# Designing a minibinder against the bacterial UPF0311 protein L103DPR2_01074

Target sequence: MSDAPRCDFVYEAIADIEEVQSLGQSPVGQRYIVNIRGGEFKGPLLQGKILPGGADRQLLRPDGIKELDALYEMQTDDGVIITVHNQVTIDMPSPEQRYARSVVKFRAPSGNYEWLNRRVFVGTLESLKPARMAVKIRVYQLN

Starting binder sequence: MRRRRRRRRREELIERLGIVIANYFEDYGYFAKVLRRAFAEGLDREGILESLDEYLEKYYPEVAAVVRERLREVLEEDEE

Computed backbone of the complex, before any changes:
Amino acid sequence: MSDAPRCDFVYEAIADIEEVQSLGQSPVGQRYIVNIRGGEFKGPLLQGKILPGGADRQLLRPDGIKELDALYEMQTDDGVIITVHNQVTIDMPSPEQRYARSVVKFRAPSGNYEWLNRRVFVGTLESLKPARMAVKIRVYQLN
Amino acid sequence: MRRRRRRRRREELIERLGIVIANYFEDYGYFAKVLRRAFAEGLDREGILESLDEYLEKYYPEVAAVVRERLREVLEEDEE
Repeated sequence: MSDAPRCDFVYEAIADIEEVQSLGQSPVGQRYIVNIRGGEFKGPLLQGKILPGGADRQLLRPDGIKELDALYEMQTDDGVIITVHNQVTIDMPSPEQRYARSVVKFRAPSGNYEWLNRRVFVGTLESLKPARMAVKIRVYQLN
Repeated sequence: MRRRRRRRRREELIERLGIVIANYFEDYGYFAKVLRRAFAEGLDREGILESLDEYLEKYYPEVAAVVRERLREVLEEDEE
């Protein structure tokens, strides 16, 4: 019972996104892409901006599960660029019954942020729609 | 007849309606099921909109009218 890993907060991000675009039907479900316009992130050990140019490629499975596969860069306030790969599973049969959890992987250069390459991270995702075309992401380190 | 062509147009229409919904909410999977059922039952434009209306008003009342009008526009374009 007490041997479950701990989840320690790393940062919260708000990613501003563009309108959803269709990539059409595929053998595994309906595909979409969402371009990432920018944003910001903040945490006790790192903070900064989300760079434009990334995208979230999405799959709506026939069983109603959404899979998000986002790849983008963040830049810390001290100028370090870190690649983020966030893979989200969303099960939402109604607004009141929502499950959204992810695995988050980083590619950080050598230096102050290289520890991001050596840990397992998980995340949560909240939509800020319809009030804002954005998502809110919180990232945690499994320890 | 052109059965395969009609099925492609139906799925394309469901996708276009789903894009409207996806830009307001994350509930695309639920709405896709409702839309497919409405098409299988042979509902016309107003019947399709009614199938969605109770859910929109219950869960998203602030945007229900805007979303309904956007969905209507897509349905009208498809009927050309």

All structures and effects on binding described here are computed predictions, not measurements.

## Y24->V

Q: Consider Y24->V in the binder's first helix. Does it raise, lower, or preserve predicted binding?

A: It roughly preserves it. Tyrosine and valine both only graze target K129 and P130, so the ring seems dispensable. Nearby, the salt bridge to target R98 passes from binder E26 to D27. Only candidates that improve on the best design so far are carried forward, so the starting design stays.

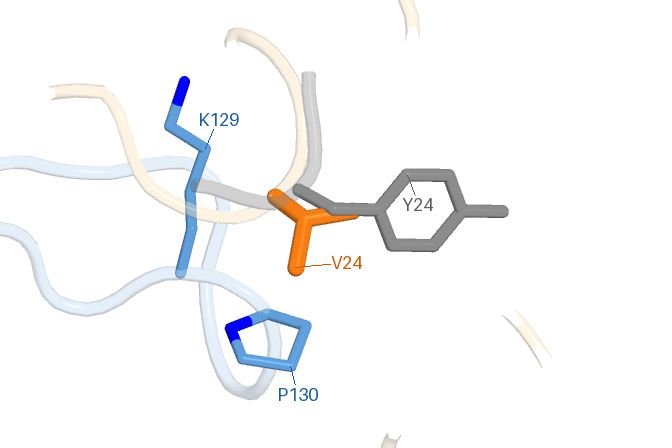
Binder Y24->V beside target K129 and P130, with the old side chain gray, the new one orange and target residues blue. Only one of the repeated predictions is pictured each time, with dashes for its possible hydrogen bonds; only those that persist from model to model count as bonds in the text.

## D27->A, Y28->Q and A32->V

Q: Is the interaction likely to be reinforced by D27->A in the binder's first loop, with Y28->Q and A32->V in its second helix?

A: Yes, it is predicted to be reinforced. Binder Q28 keeps the tyrosine's packing against target Y32 and L60 and its hydrogen bond to Y32, while its amide also bonds to target K66. Binder V32 reaches the hydrophobic target L60, where alanine made no steady contact. Binder A27 still touches target M92 but loses P95, and binder E26 switches its salt bridge from target R98 to K129.

The new contacts plausibly help, though no single change can take the credit. This candidate becomes the best design so far.

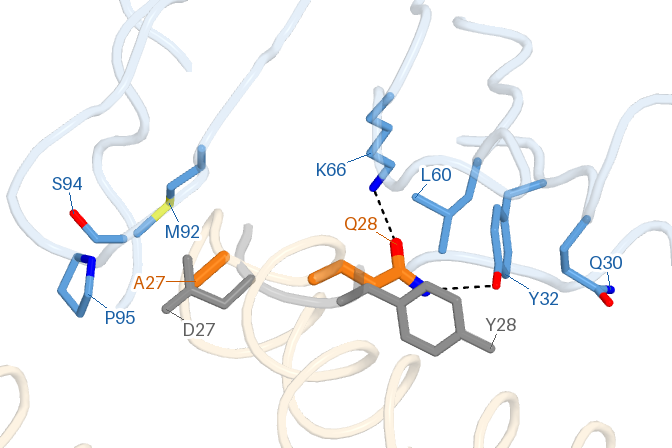
Binder Y28->Q and D27->A among target Y32, L60, K66, M92 and P95.

## Y24->F

Q: What would you expect Y24->F, in the binder's first helix, to do to binding strength, if anything?

A: Probably nothing, according to the prediction. Without its hydroxyl, the ring still only brushes target K129 and P130, as suits a position on the fringe of the interface. The change is not kept.

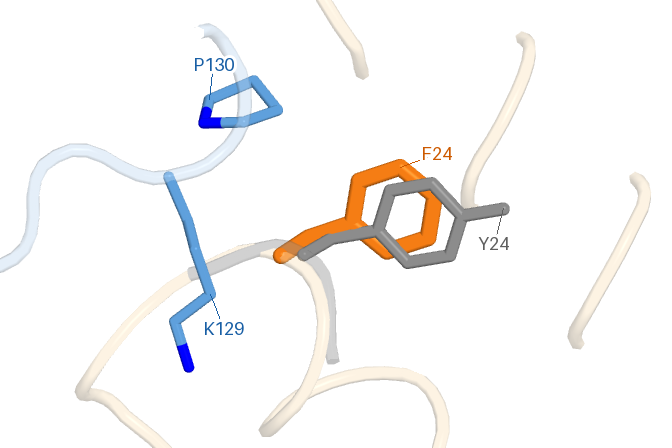
Binder Y24->F next to target K129 and P130.

## E15->L, A22->L and G29->V

Q: Would E15->L and A22->L in the binder's first helix, with G29->V in its second, be a gain or a loss for binding?

A: A large predicted loss, with no reliable placement on the target. Binder E15 had hydrogen bonds to target S22 and Q30, which a leucine side chain cannot make. Binder A22 had a backbone hydrogen bond to target K129, and binder G29 lay near target L60 and G64. Extra bulk at either small residue might crowd the interface, but the effects cannot be separated.

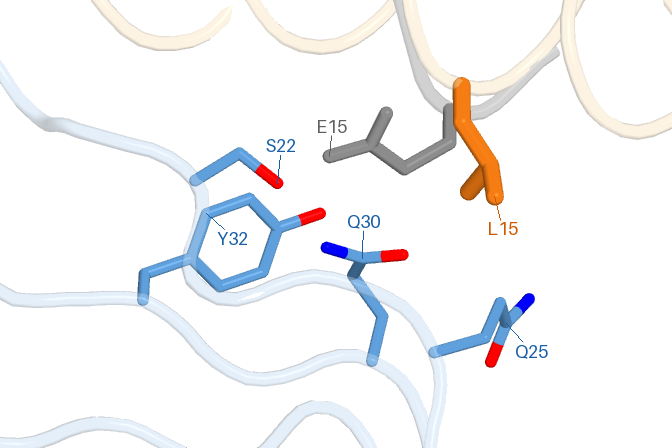
Binder E15->L with target S22, Q25, Q30 and Y32.

## A22->L and Y59->K

Q: Consider A22->L in the binder's first helix and Y59->K in its third. Do they raise, lower, or preserve binding?

A: They lower predicted binding sharply, leaving no trustworthy model of the complex. Lysine removes a ring that rested against target P95 and E96 and a hydroxyl suited to bonding with E96. A22->L has now appeared in two poor candidates, which makes it suspect, though never on its own.

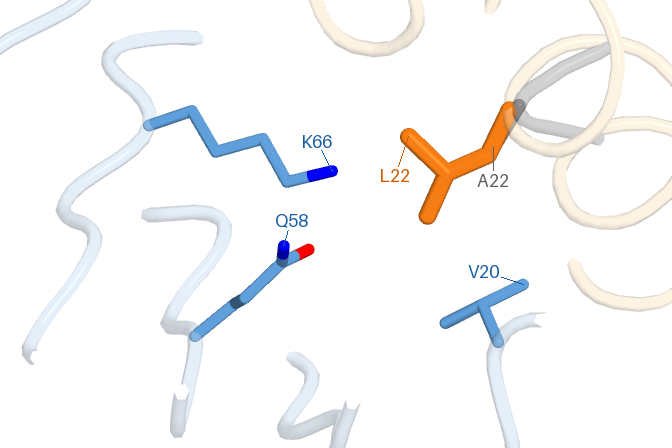
Binder A22->L with target V20, Q58 and K66.

## Y55->W and V63->T

Q: Is the interaction likely to be reinforced by Y55->W in the binder's third helix and V63->T in the following loop?

A: No, it is predicted to stay much as it is. Tryptophan meets target P95 as tyrosine did, and threonine, similar to valine in shape, still meets target P130. Both seem to do the same job as before, and neither is kept.

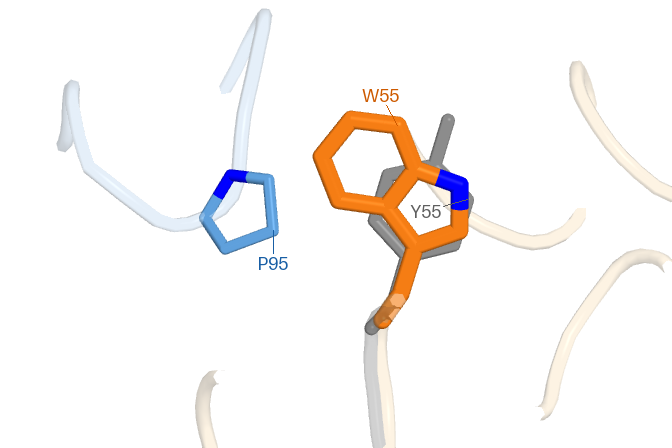
Binder Y55->W beside target P95.

## E15->D, E26->Q and Y59->F

Q: What would you expect from E15->D in the binder's first helix, E26->Q in its first loop and Y59->F in its third helix?

A: Probably little difference in computed binding. Binder D15 stays against target Q30 and Y32, hydrogen bonding to Y32 instead of S22 and Q30. Binder Q26 trades the salt bridge with target K129 for a hydrogen bond to R98 and contact with I90. Binder F59 loses the hydrogen bond to target E96 but keeps the ring's packing. These conservative changes may be harmless or may offset each other, and none is retained.

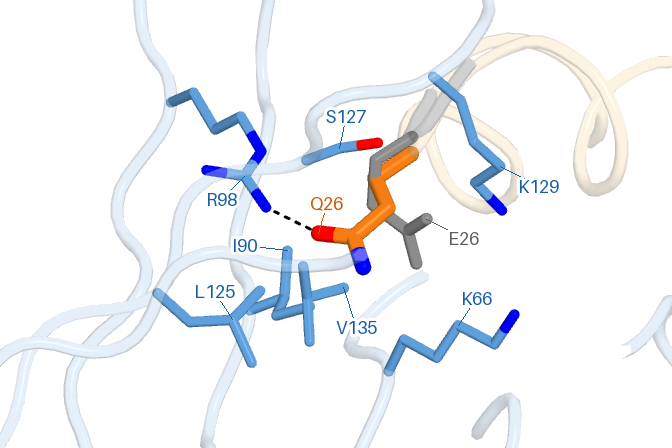
Binder E26->Q among target I90, R98, S127 and K129.

## N23->D, E26->K and K33->Y

Q: Would N23->D, E26->K and K33->Y, running from the binder's first helix into its second, be a gain or a loss?

A: A heavy loss in the prediction, which finds no convincing way to dock the binder. E26->K puts a positive charge where an acid paired with target K129, near R98, so repulsion is a reasonable guess. The other changes could matter too, since binder N23 and K33 had hydrogen bonds to the target backbone at V20 and P93, respectively.

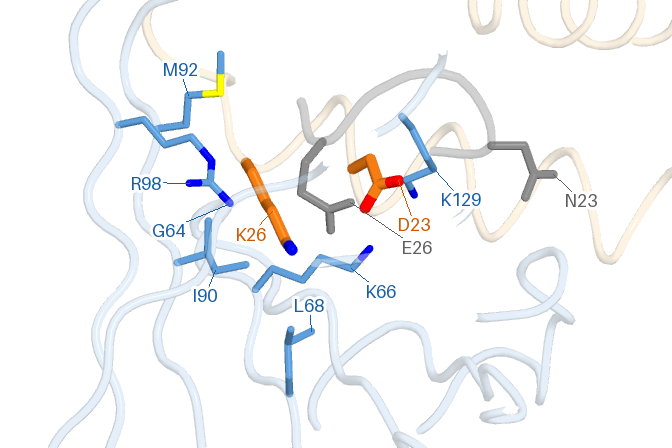
Binder E26->K and N23->D laid onto the earlier design's pose, near target K66, R98 and K129.

## Y30->F

Q: Consider Y30->F in the binder's second helix. Does it raise, lower, or preserve binding?

A: It raises predicted binding. The ring stays against target S94 and P95 and gives up M92. Elsewhere, binder I19 gains contact with target S22, and binder E26 moves its salt bridge from target K129 back to R98. Only a hydroxyl is removed, so a purely nonpolar ring may sit more comfortably on this proline-rich target loop. This is now the best design so far.

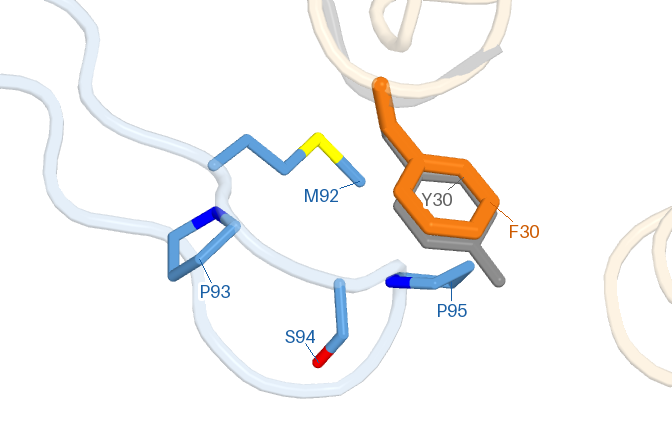
Binder Y30->F beside target M92, P93, S94 and P95.

## A22->G, F25->L and K33->F

Q: Is the interaction likely to be reinforced by A22->G in the binder's first helix, F25->L in its first loop and K33->F in its second helix?

A: No, it is predicted to be undermined. Little changes locally: binder G22 keeps the backbone bond to target K129, binder L25 skims that same lysine, and binder F33 loses a faint touch on target P93. Farther off, binder E15 stops packing against target Q30 and Y32, and binder Q28 loses its hydrogen bond to target Y32. A more flexible helix or altered internal packing might shift the binder.

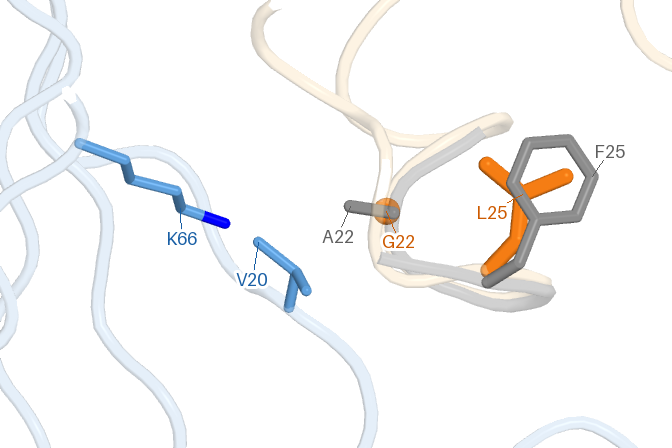
Binder A22->G and F25->L with target V20 and K66.

## I14->Y

Q: What would you expect I14->Y, in the binder's first helix, to do to binding strength?

A: Probably weaken it greatly, and the predicted placement becomes unreliable. Binder I14 has no lasting contact with the target, so contacts do not explain this. Perhaps isoleucine supports the binder's own fold in a way the bulkier tyrosine cannot.

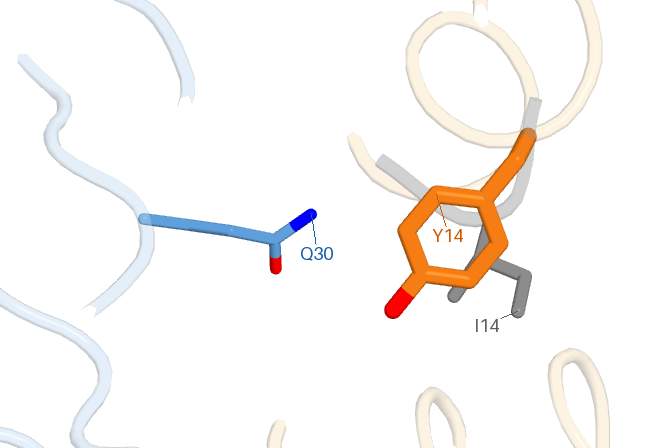
Binder I14->Y with target Q30.

## N23->R, F30->L and K58->M

Q: Would N23->R, F30->L and K58->M, one in each of the binder's first three helices, be a gain or a loss?

A: A large computed loss, with no dependable bound arrangement. Binder N23 fitted against target E19 and V20 and bonded to the V20 backbone, a fit that the long arginine may spoil. Leucine removes the flat ring lying on target S94 and P95. Binder K58 hardly reached target E96, making it a less obvious cause, though it cannot be excluded.

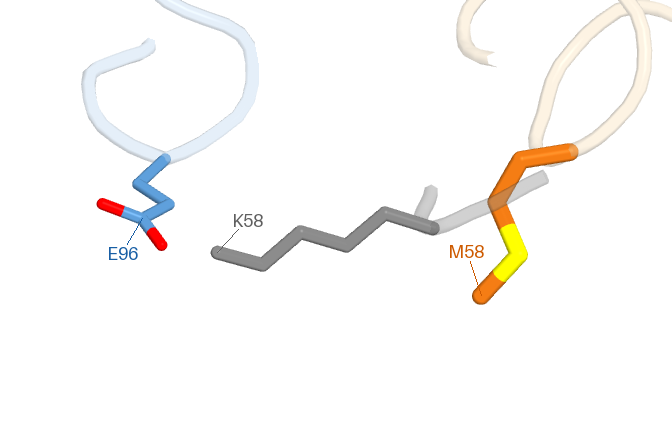
Binder K58->M laid onto the earlier design's pose, near target E96.

## I14->S and Y59->W

Q: Consider I14->S in the binder's first helix and Y59->W in its third. Do they raise, lower, or preserve binding?

A: They lower predicted binding greatly, and the binder's position becomes uncertain. Tryptophan may fit poorly where binder Y59 met target P95 and E96. However, I14->Y was damaging alone, so losing the isoleucine's presumed structural support could also account for this result.

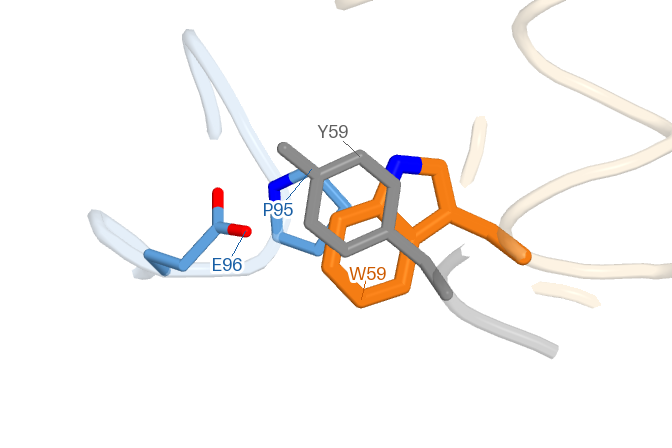
Binder Y59->W beside target P95 and E96.

## E11->T and E15->L

Q: Is the interaction likely to be reinforced by E11->T and E15->L in the binder's first helix?

A: No, it is predicted to be badly undermined, and no credible complex emerges. Binder E11 only grazed target Q25 and Q30, whereas binder E15 bonded to target S22 and lay against Q30 and Y32. Both candidates with L15 fare poorly while the one with D15 holds level, suggesting a need for a polar group, although position 15 is never changed alone.

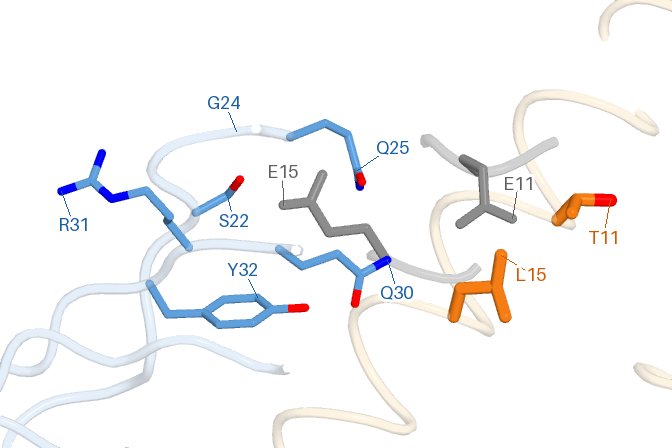
Binder E15->L and E11->T laid onto the earlier design's pose, near target S22, Q25, Q30 and Y32.

## F30->D

Q: What, if anything, would you expect F30->D in the binder's second helix to do to binding?

A: Probably weaken it, and by a wide predicted margin. Phenylalanine rested on target S94 and P95, while aspartate makes only glancing contact with target M92, P93 and S94. Binder Y59 also loses its hydrogen bond to target E96. A short, charged side chain is costly to bury and apparently cannot replace a ring against proline.

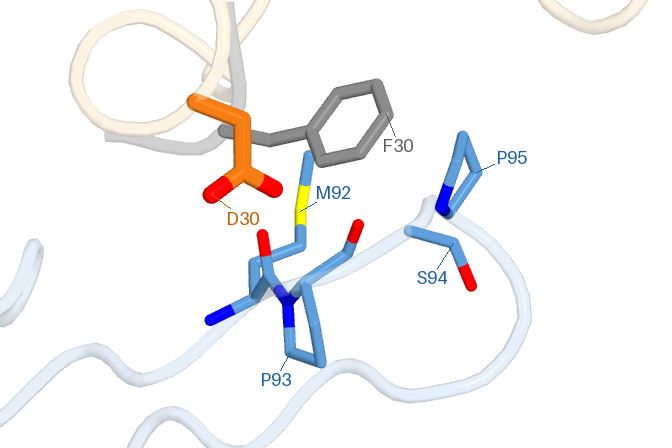
Binder F30->D beside target M92, P93, S94 and P95.

## Y24->V and E26->D

Q: Would Y24->V in the binder's first helix and E26->D in the adjoining loop be a gain or a loss?

A: A predicted gain, and both changes are kept. Binder D26 holds the salt bridge to target R98 and rests against S127 instead of I90, while binder V24 remains peripheral. Binder K33 gains contact with target G64, and binder I19 loses target S22. Y24->V was neutral earlier, hinting that the shorter acid helps, but that comparison was made on the starting design.

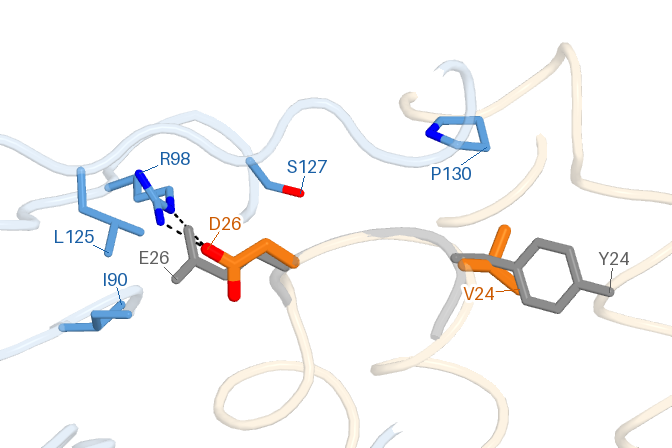
Binder E26->D and Y24->V among target I90, R98, S127 and P130.

## What this target wants from a binder

The best design overall carries Y24->V, E26->D, D27->A, Y28->Q, Y30->F and A32->V. Its predicted binding is far better than the starting design's, though confidence in the modelled interface is only moderate.

Final binder sequence: MRRRRRRRRREELIERLGIVIANVFDAQGFFVKVLRRAFAEGLDREGILESLDEYLEKYYPEVAAVVRERLREVLEEDEE

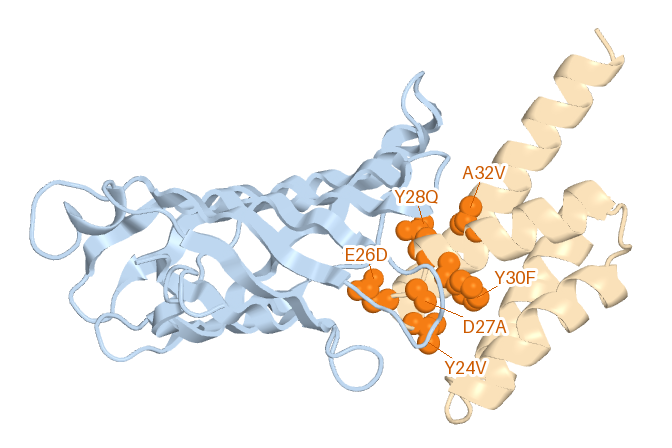
The final complex, with the target pale blue, the binder pale orange and side chains that differ from the start as orange spheres.

The predictions favor aromatic rings against the target loop from P93 to E96. The clearest case is binder position 30, where phenylalanine beats tyrosine and far outperforms aspartate. At binder position 59, tyrosine or phenylalanine appears suitable. Binder A27, Q28 and V32 are favored as a group, offering small nonpolar side chains to target M92 and L60 and an amide to target Y32 and K66.

They also favor an acid at binder position 26 facing target R98, probably aspartate, and a hydrogen-bonding acid at binder position 15 near target S22, Q30 and Y32. Binder A22 and N23 supply hydrogen bonds to target K129 and V20, and binder I14 is worth keeping despite its lack of steady target contact.

The predictions argue most directly against binder Y14 and D30. Leucine at binder position 15 or 22, a charge at 23 and lysine at 26 or 59 also look risky, although that evidence comes only from combined changes.